How can a protein grip a patch where an oily aromatic ring sits among charged side chains? The ring favors a nonpolar cover, while the charges need polar partners or water. This largely helical site belongs to the target, a translation elongation factor EFTs/EF1B dimerisation domain-containing protein, and the binder is a nanobody.

Target sequence: MHKVIHTYTHPGGQVGVMVEASCETDFAGRTDVFGTFVHDVALQVAAMAPESVEKLMAQDYVKDGSRTIAGLLAAVKEELKEDCAITRFVRWYTVEETKV

Starting nanobody: EVQLVESGGGLVEAGGSLRLSCVASGLTRIIIIAAWFRQVPGQEREFVSHINWDDGSTYYADSVKGRFTISRDNAKNAMYLQMNELKPDDTAVYYCAAVLRDASSPSSYYGTEFWGQGTQVTVSS

Here is the predicted structure of the unmutated complex.
């Protein structure tokens, strides 16, 4: 099993994302097909702030609303002929100071 | 245009050996990782072995470990699979594959995958 962490900071520096993704082989994990998908997921998380991987998979893709994130993943799996997944993510955003 | 060409497949008795070759041509890109996969008609493609081009490190599927050896020749842009102690279960079409990155992207982790046409290996009992 191959795993990678991809990071993205939105222009302006107010939102940051880490996405962990997996596939079966290191070979598939080095392809542009896999890398583009993981980057697109990071952009999606930054833009839409999904609450979970399940919610993320159900979202309409921000760059092409005719497709869901699950649909993008299915296409990646078909092209690579491997099982792939988004395993977890975090999204940070800058917050105003609050009273403790 | 990048092309990968396999050779060395054929018919061999169980317990025998074959050496597969894969030669890359048309390279305007840099090889990141190269691999062998195999497929039996009606089944999903199975990973066999890979070699990382940067450090030469290798990895093998459990089903072939200790019997198969992957190697490379950087000067010829070639890789090889030495298959020893062949079993009927090793019968498949063997594909070479490689991921290449654009030379103008010196820190790219990812690249484009290229595949050969496949070579048949048949192991008789």
């Amino acid at each position: 099993m191959h795993k990678v962490i991809h990071t993205y900071t939105h222009p302006g520096g107010q939102v940051g994302v880490m996405v962990e993704a997996s596939c079966e082989t290191d070979f598939a994990g080095r392809t542009d097909v896999f890398g583009t998908f993981v980057h697109d997921v990071a952009l999606q998380v930054a833009a839409m702030a999904p609450e979970s991987v399940e919610k993320l998979m159900a979202q309409d893709y921000v760059k092409d609303g005719s497709r869901t994130i699950a649909g993008l993943l299915a296409a990646v799996k078909e092209e690579l002929k491997e099982d792939c997944a988004i395993t977890r993510f975090v999204r940070w955003y800058t917050v105003e100071e609050t009273k403790v | 245009e990048v092309q990968l060409v396999e050779s060395g497949g054929g018919l061999v008795e169980a317990g025998g050996s074959l050496r597969l070759s894969c030669v890359a041509s048309g390279l305007t890109r840099i090889i990141i990782i190269a691999a062998w996969f195999r497929q039996v008609p009606g089944q999903e493609r199975e990973f066999v072995s890979h070699i990382n081009w940067d450090d030469g490190s290798t990895y093998y599927a459990d089903s072939v470990k200790g019997r198969f050896t992957i190697s490379r020749d950087n000067a010829k842009n070639a890789m090889y699979l030495q298959m020893n102690e062949l079993k009927p279960d090793d019968t498949a079409v063997y594909y070479c594959a490689a991921v290449l990155r654009d030379a103008s992207s010196p820190s790219s982790y990812y690249g484009t995958e290229f595949w050969g046409q496949g070579t048949q290996v048949t192991v008789s009992s």

All structures and binding outcomes here are computed, and none is measured. Numbering runs sequentially along each chain, without an antibody scheme. Each round makes substitutions in the nanobody's best design so far, called the parent.

## Round 1

Q: In CDR3, Ala98 grazes target Phe27, and Gly111 forms backbone-to-backbone hydrogen bonds with target Arg30 and Asp32. Is the A98F, G111Y variant predicted to outperform the parent?

A: No, it underperforms badly, with no reliable docking. A side chain at 111 may crowd the paired backbones, though Phe98 could also be responsible.

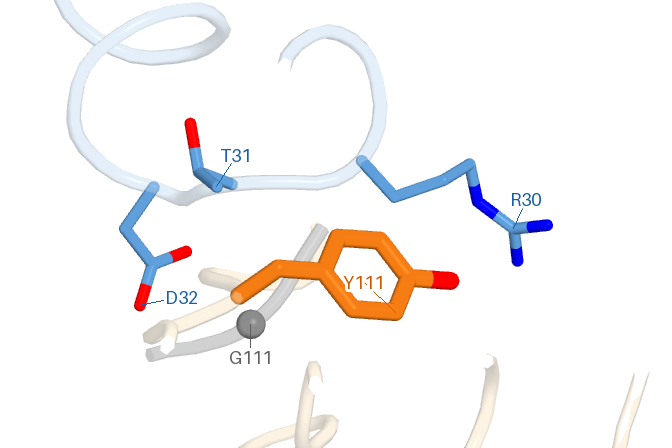
G111Y on the parent's pose near target Arg30, Thr31 and Asp32, with the old side chain gray, the new one orange and target residues blue. The close-ups each come from a single predicted structure, whose polar contacts are dashed; only those that persist from model to model count as bonds in the text.

## Round 2

Q: CDR3's Tyr109 rests on target Arg30, with a backbone hydrogen bond. Glu113 touches target Phe27 and Thr31, near the like-charged target Glu79. Do Y109F and E113F improve predicted binding?

A: No, they are a regression. Phe109 keeps its contacts and adds target His2, while Phe113 reaches target Leu80. However, binder Arg101 now approaches target Arg30, and repulsion may outweigh the added packing.

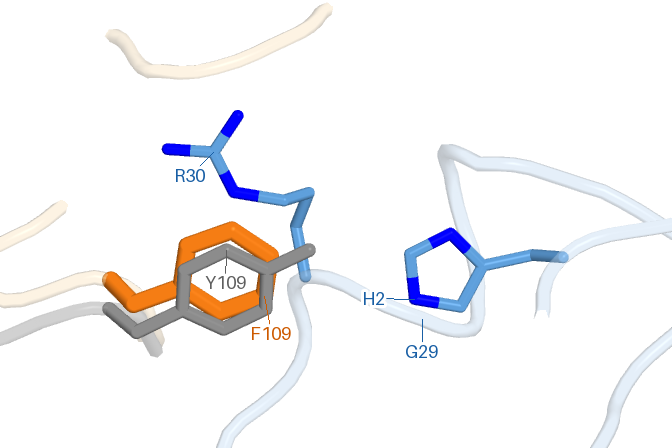
Y109F near target His2, Gly29 and Arg30.

## Round 3

Q: Ala35 in CDR1 and Ala97 in CDR3 both lie against target Phe27. Would you expect A35M and A97M to loosen the hold?

A: Yes, the predicted hold loosens sharply, and no credible complex forms. The methionines probably fill space that the ring needs.

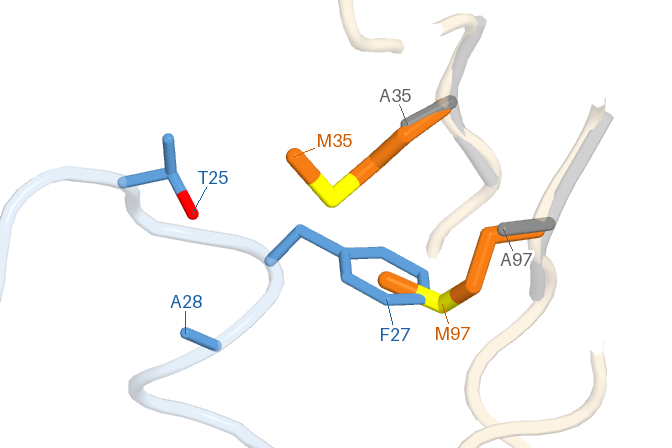
A35M and A97M on the parent's pose near target Thr25, Phe27 and Ala28.

## Round 4

Q: Ala98 skims target Phe27, while Glu113 meets target Phe27 and Thr31 close to Glu79. Is the A98I, E113P variant predicted to outperform the parent?

A: Yes, it outperforms and becomes the parent. Ile98 remains peripheral, and Pro113 keeps the packing without the charge conflict. Phe113 also removed that charge in a losing variant, so proline's compact rigidity, or Ile98, may matter too.

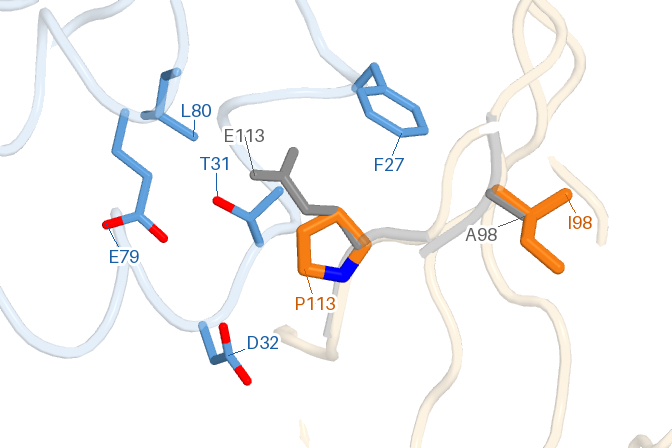
E113P and A98I near target Phe27, Thr31 and Glu79.

## Round 5

Q: Ala97, Val99 and Pro113 all contact target Phe27, with Val99 also meeting target Arg30 and Pro113 target Thr31. Do A97T, V99I and P113F improve predicted binding?

A: No, they are a severe regression, leaving the binding mode uncertain. All three add bulk around one ring, which suggests overpacking.

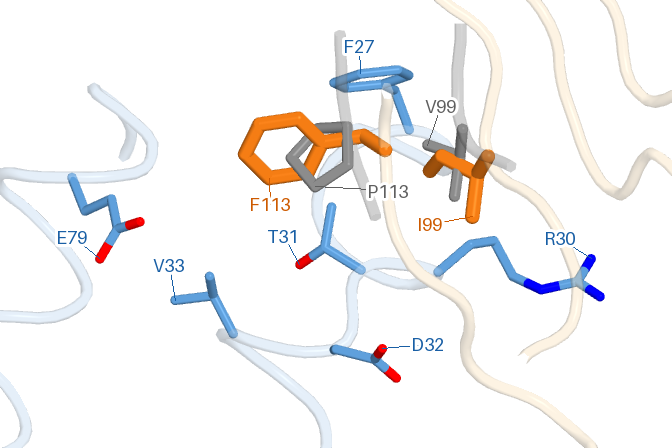
P113F and V99I near target Phe27, Arg30 and Thr31.

## Round 6

Q: Val99 and Pro113 flank target Phe27, and Gly111 pairs with the target backbone. Would you expect V99M, G111A and P113M to loosen the hold?

A: Yes, greatly: the prediction finds no dependable fit. Even a methyl at 111 may be too much, although the methionines could equally crowd the ring.

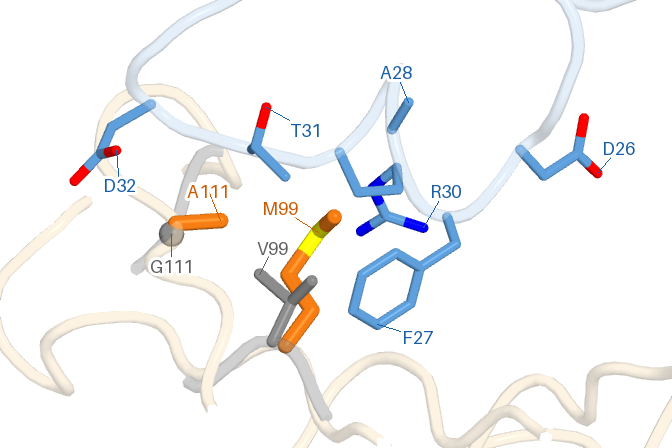
V99M and G111A on the parent's pose near target Phe27, Arg30 and Asp32.

## Round 7

Q: Ala97 touches target Phe27, Tyr109 now hydrogen-bonds to target His2 as well as Arg30, and Gly111 pairs with the target backbone. Is the A97Y, Y109F, G111K variant predicted to outperform the parent?

A: No, it falls far short, without a trustworthy placement. Phe109 still allowed docking in round 2, so bulk at 97 or 111 is the likelier cause.

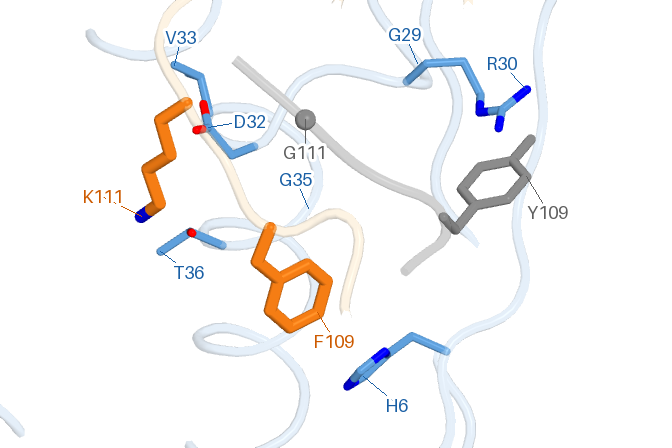
Y109F and G111K on the parent's pose near target Gly29, Arg30 and Asp32.

## Round 8

Q: His50 in CDR2 contacts target Asp26. Tyr110, beside the backbone-bonded Gly111, covers target Gly29, Arg30, Thr31 and Gly35. Do H50Y, Y110Q and G111Y improve predicted binding?

A: No, they are a major regression, with no convincing complex. Target glycines leave a shallow surface that plausibly suits a ring better than glutamine, but the other substitutions cloud the cause.

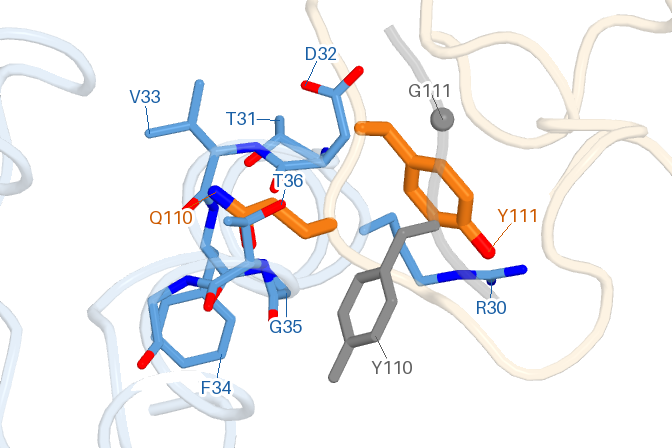
Y110Q and G111Y on the parent's pose near target Arg30, Asp32 and Gly35.

## Round 9

Q: Ala97 meets target Phe27, while Tyr110 and Gly111 lie along the stretch around target Arg30. Would you expect A97G, Y110K and G111F to loosen the hold?

A: Yes, drastically, and the model cannot place the binder with confidence. Gly97 gives up a packing methyl, Lys110 may repel target Arg30, and Phe111 may obstruct backbone pairing.

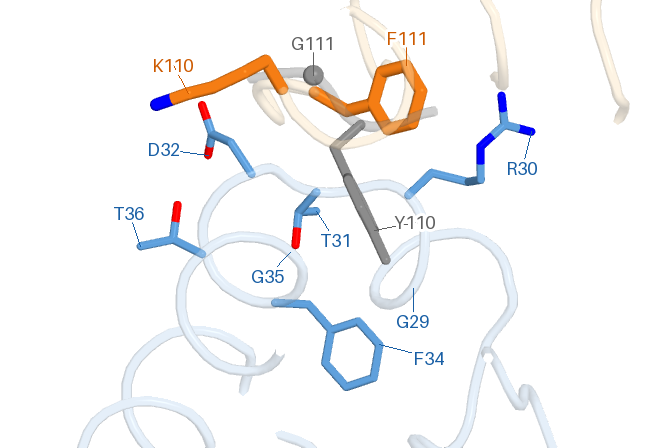
Y110K and G111F on the parent's pose near target Arg30, Thr31 and Asp32.

## Round 10

Q: Asn52 in CDR2 only brushes target Arg30. Tyr109 rests on that arginine and hydrogen-bonds to it and to target His2. Is the N52Y, Y109N variant predicted to outperform the parent?

A: Yes, it outperforms and is carried forward. Tyr52 packs against target Asp26 and Arg30 and hydrogen-bonds to Asp26, while Asn109 keeps only the backbone bond to Arg30. Tyrosine's reach and hydroxyl probably more than repay the contacts lost at 109.

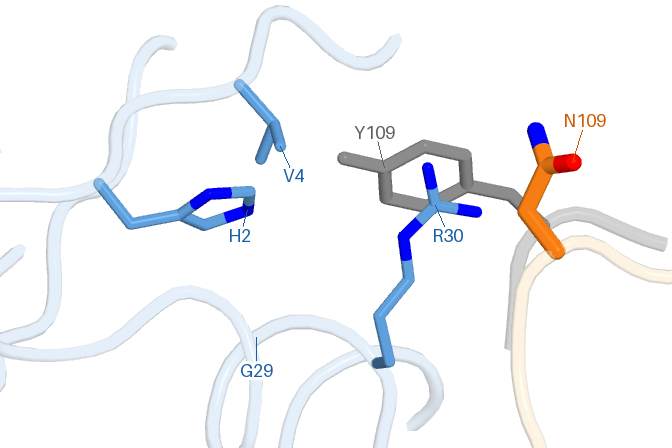
Y109N near target His2, Val4 and Arg30.

## Round 11

Q: Tyr52 spans target Asp26 and Arg30, Ala97 touches target Phe27, and Asn109's backbone bonds to Arg30. Do Y52M, A97L and N109D improve predicted binding?

A: No, they are a steep regression, and docking becomes unreliable. Methionine lacks tyrosine's hydroxyl and leucine may crowd the target's ring, while Asp109's part is unclear.

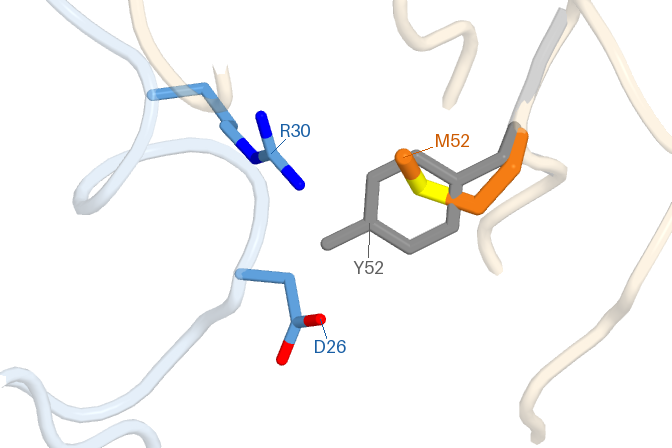
Y52M on the parent's pose near target Asp26 and Arg30.

## Round 12

Q: Tyr110 covers the target from Gly29 to Thr31, plus Gly35, and Gly111 bonds to the target backbone. Would you expect Y110K and G111W to loosen the hold?

A: Yes, severely, with no clear binding mode predicted. The pair removes a broad contact and adds bulk where the backbones meet, and either might suffice.

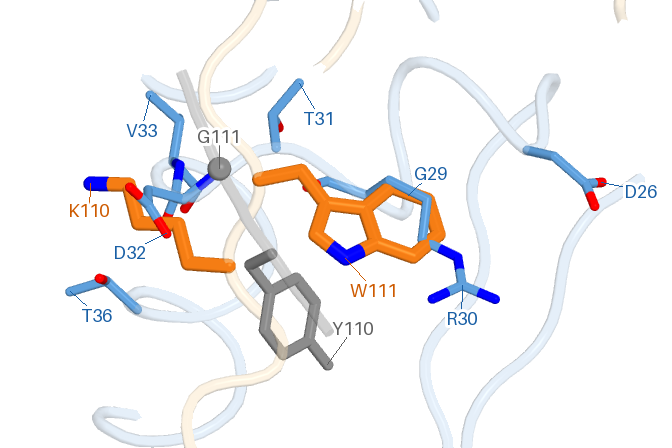
Y110K and G111W on the parent's pose near target Gly29, Arg30 and Asp32.

## Round 13

Q: Gly111 pairs with target Arg30 and Asp32, and Pro113 sits against target Phe27 and Thr31. Is the G111T, P113V variant predicted to outperform the parent?

A: No, it underperforms by a wide margin and has no believable fit. Branched side chains may distort a loop shaped by glycine and proline.

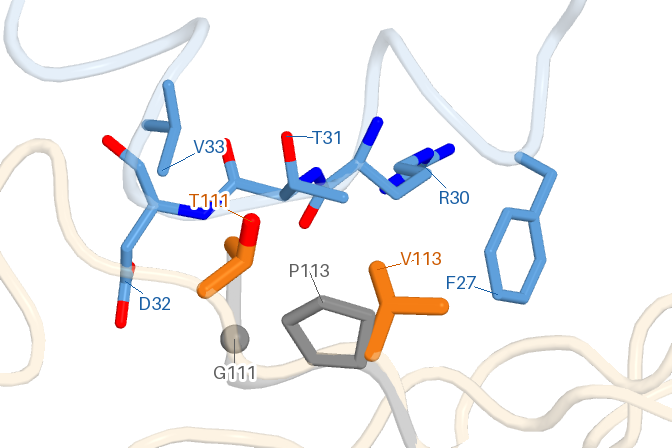
G111T and P113V on the parent's pose near target Phe27, Arg30 and Asp32.

## Round 14

Q: In CDR3, Pro106 and Ser108 make no lasting target contact, and Thr112 now just grazes target Asp32. Do P106E, S108P and T112E improve predicted binding?

A: Yes, they are an improvement, giving a new parent. The new residues' own contacts are unchanged and do not explain it. Elsewhere, Tyr52 gains a hydrogen bond to target Arg30, and Asn109 trades its backbone bond to Arg30 for one through its side chain. The loop may have settled differently.

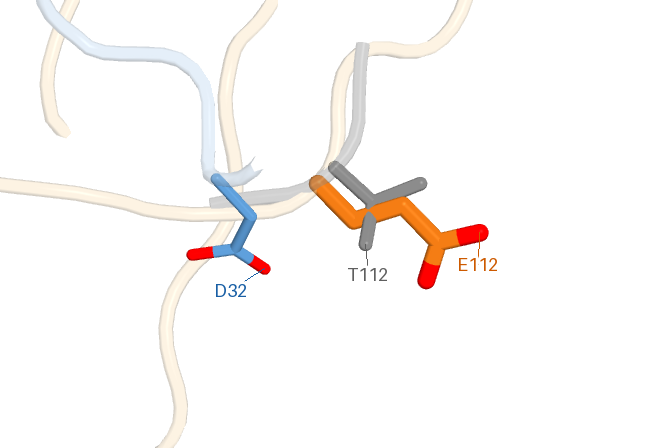
T112E near target Asp32.

## Round 15

Q: CDR1's Ile32 leans on target Arg30, Tyr52 hydrogen-bonds to target Asp26 and Arg30, and Ile98 skims target Phe27. Would you expect I32L, Y52N and I98A to loosen the hold?

A: Yes, the predicted hold loosens greatly. Leu32 and Ala98 preserve their predecessors' contacts, but Asn52 hardly reaches either charged residue, making it the main suspect. Asn109 reverts to its backbone bond, and framework Arg45 loses a hydrogen bond to the backbone of target Leu80. Extra packing by Val99 and Tyr110 does not compensate.

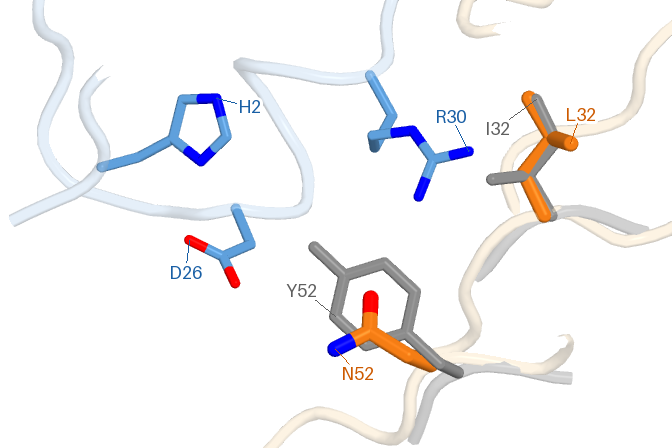
Y52N and I32L near target His2, Asp26 and Arg30.

## Round 16

Q: Tyr52 bridges target Asp26 and Arg30, Tyr110 covers the neighboring helical surface, and Glu112 brushes target Asp32. Is the Y52S, Y110N, E112Y variant predicted to outperform the parent?

A: No, it does far worse, with its placement unresolved. Small polar residues probably cannot replace the two tyrosines' broad packing.

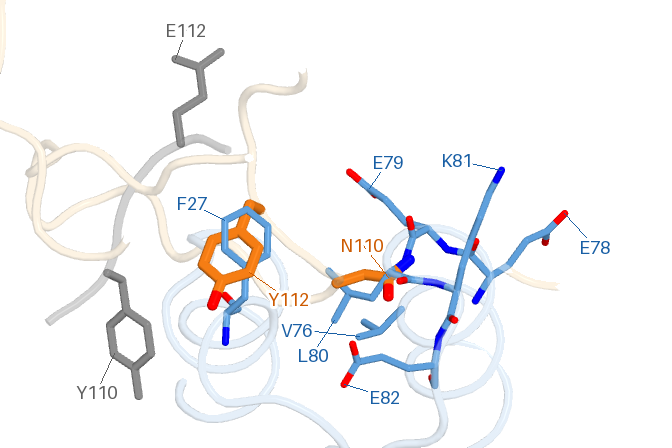
Y110N and E112Y on the parent's pose near target Phe27, Glu79 and Leu80.

## Round 17

Q: Ala97 touches target Phe27, and Val99 touches both that ring and target Arg30. Do A97S and V99Y improve predicted binding?

A: No, they are a large regression, yielding no reliable complex. Serine brings polarity to an oily contact, and tyrosine is probably too big for valine's space.

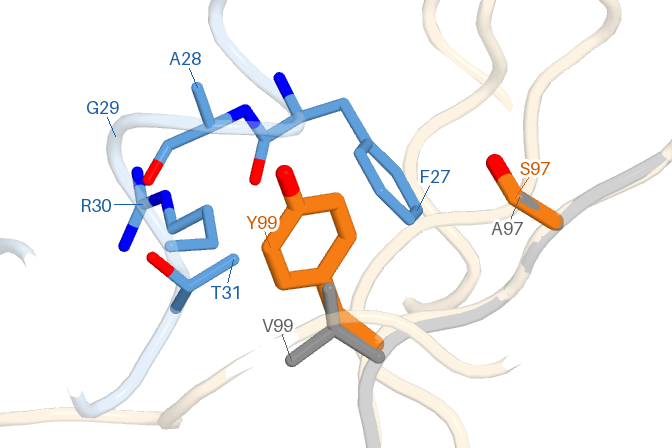
V99Y and A97S on the parent's pose near target Phe27, Arg30 and Thr31.

## Round 18

Q: Ile32 rests on target Arg30, while Tyr52 packs against and hydrogen-bonds to target Asp26 and Arg30. Would you expect I32V and Y52D to loosen the hold?

A: Yes, the predicted hold is much looser. Val32 keeps its contact and Asp52 forms a salt bridge with Arg30, but tyrosine's packing, its link to Asp26 and Asn109's hydrogen bond all disappear. An exposed charge pair seems a poor exchange for a ring that serves both target residues.

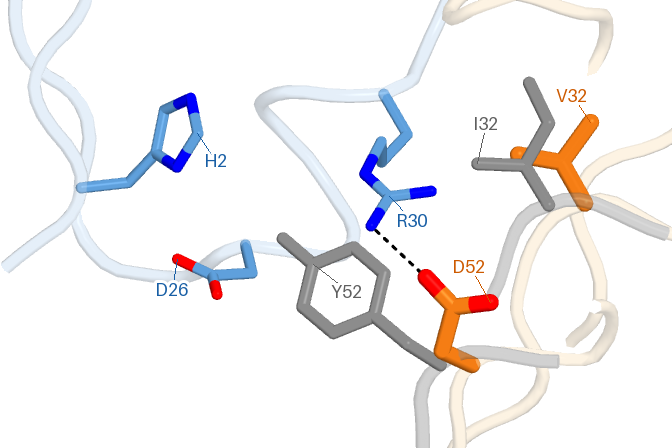
Y52D and I32V near target His2, Asp26 and Arg30.

## What the predictions favor

The best design comes from round 14 and carries N52Y, A98I, P106E, S108P, Y109N, T112E and E113P. It is predicted to bind far better than the starting nanobody, with a confidently modelled interface.

Final nanobody: EVQLVESGGGLVEAGGSLRLSCVASGLTRIIIIAAWFRQVPGQEREFVSHIYWDDGSTYYADSVKGRFTISRDNAKNAMYLQMNELKPDDTAVYYCAIVLRDASSESPNYGEPFWGQGTQVTVSS

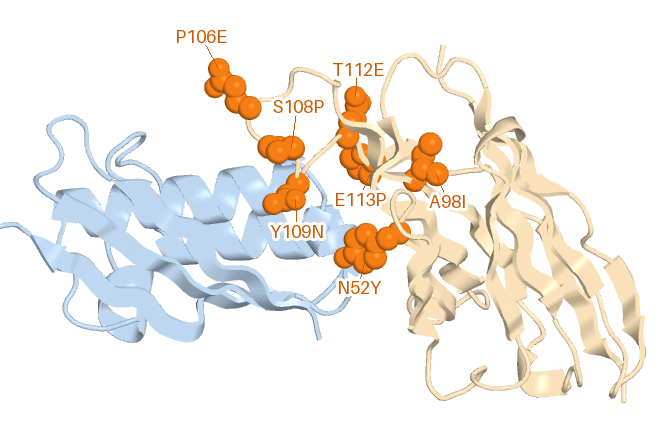
The final complex, with the target pale blue, the binder pale orange and side chains that differ from the start as orange spheres.

Because substitutions always come in groups, each position's preference is an inference. Around target Phe27, the predictions favor a snug nonpolar pocket: binder Ala35, Ala97, Val99 and Pro113, lined by Ile33, Phe37 and Trp115. Every variant that alters Ala35, Ala97 or Val99 fares far worse.

Target Asp26 and Arg30 appear to want packing combined with hydrogen bonds. Binder Tyr52 supplies both, supported by His50 against Asp26 and by Ile32 and Asn109 at Arg30. Further along, the predictions favor aromatic Tyr110 over the target's helical surface and Gly111 for backbone pairing with target Arg30 and Asp32. At the edges, binder Phe47 contacts target Thr25, and Arg45 bonds to the backbone of target Leu80.

The changes to avoid are extra bulk in the Phe27 pocket, any side chain at 111, and loss of the tyrosine at 52 or 110. Like charges close to target Arg30 or Glu79 also look unfavorable.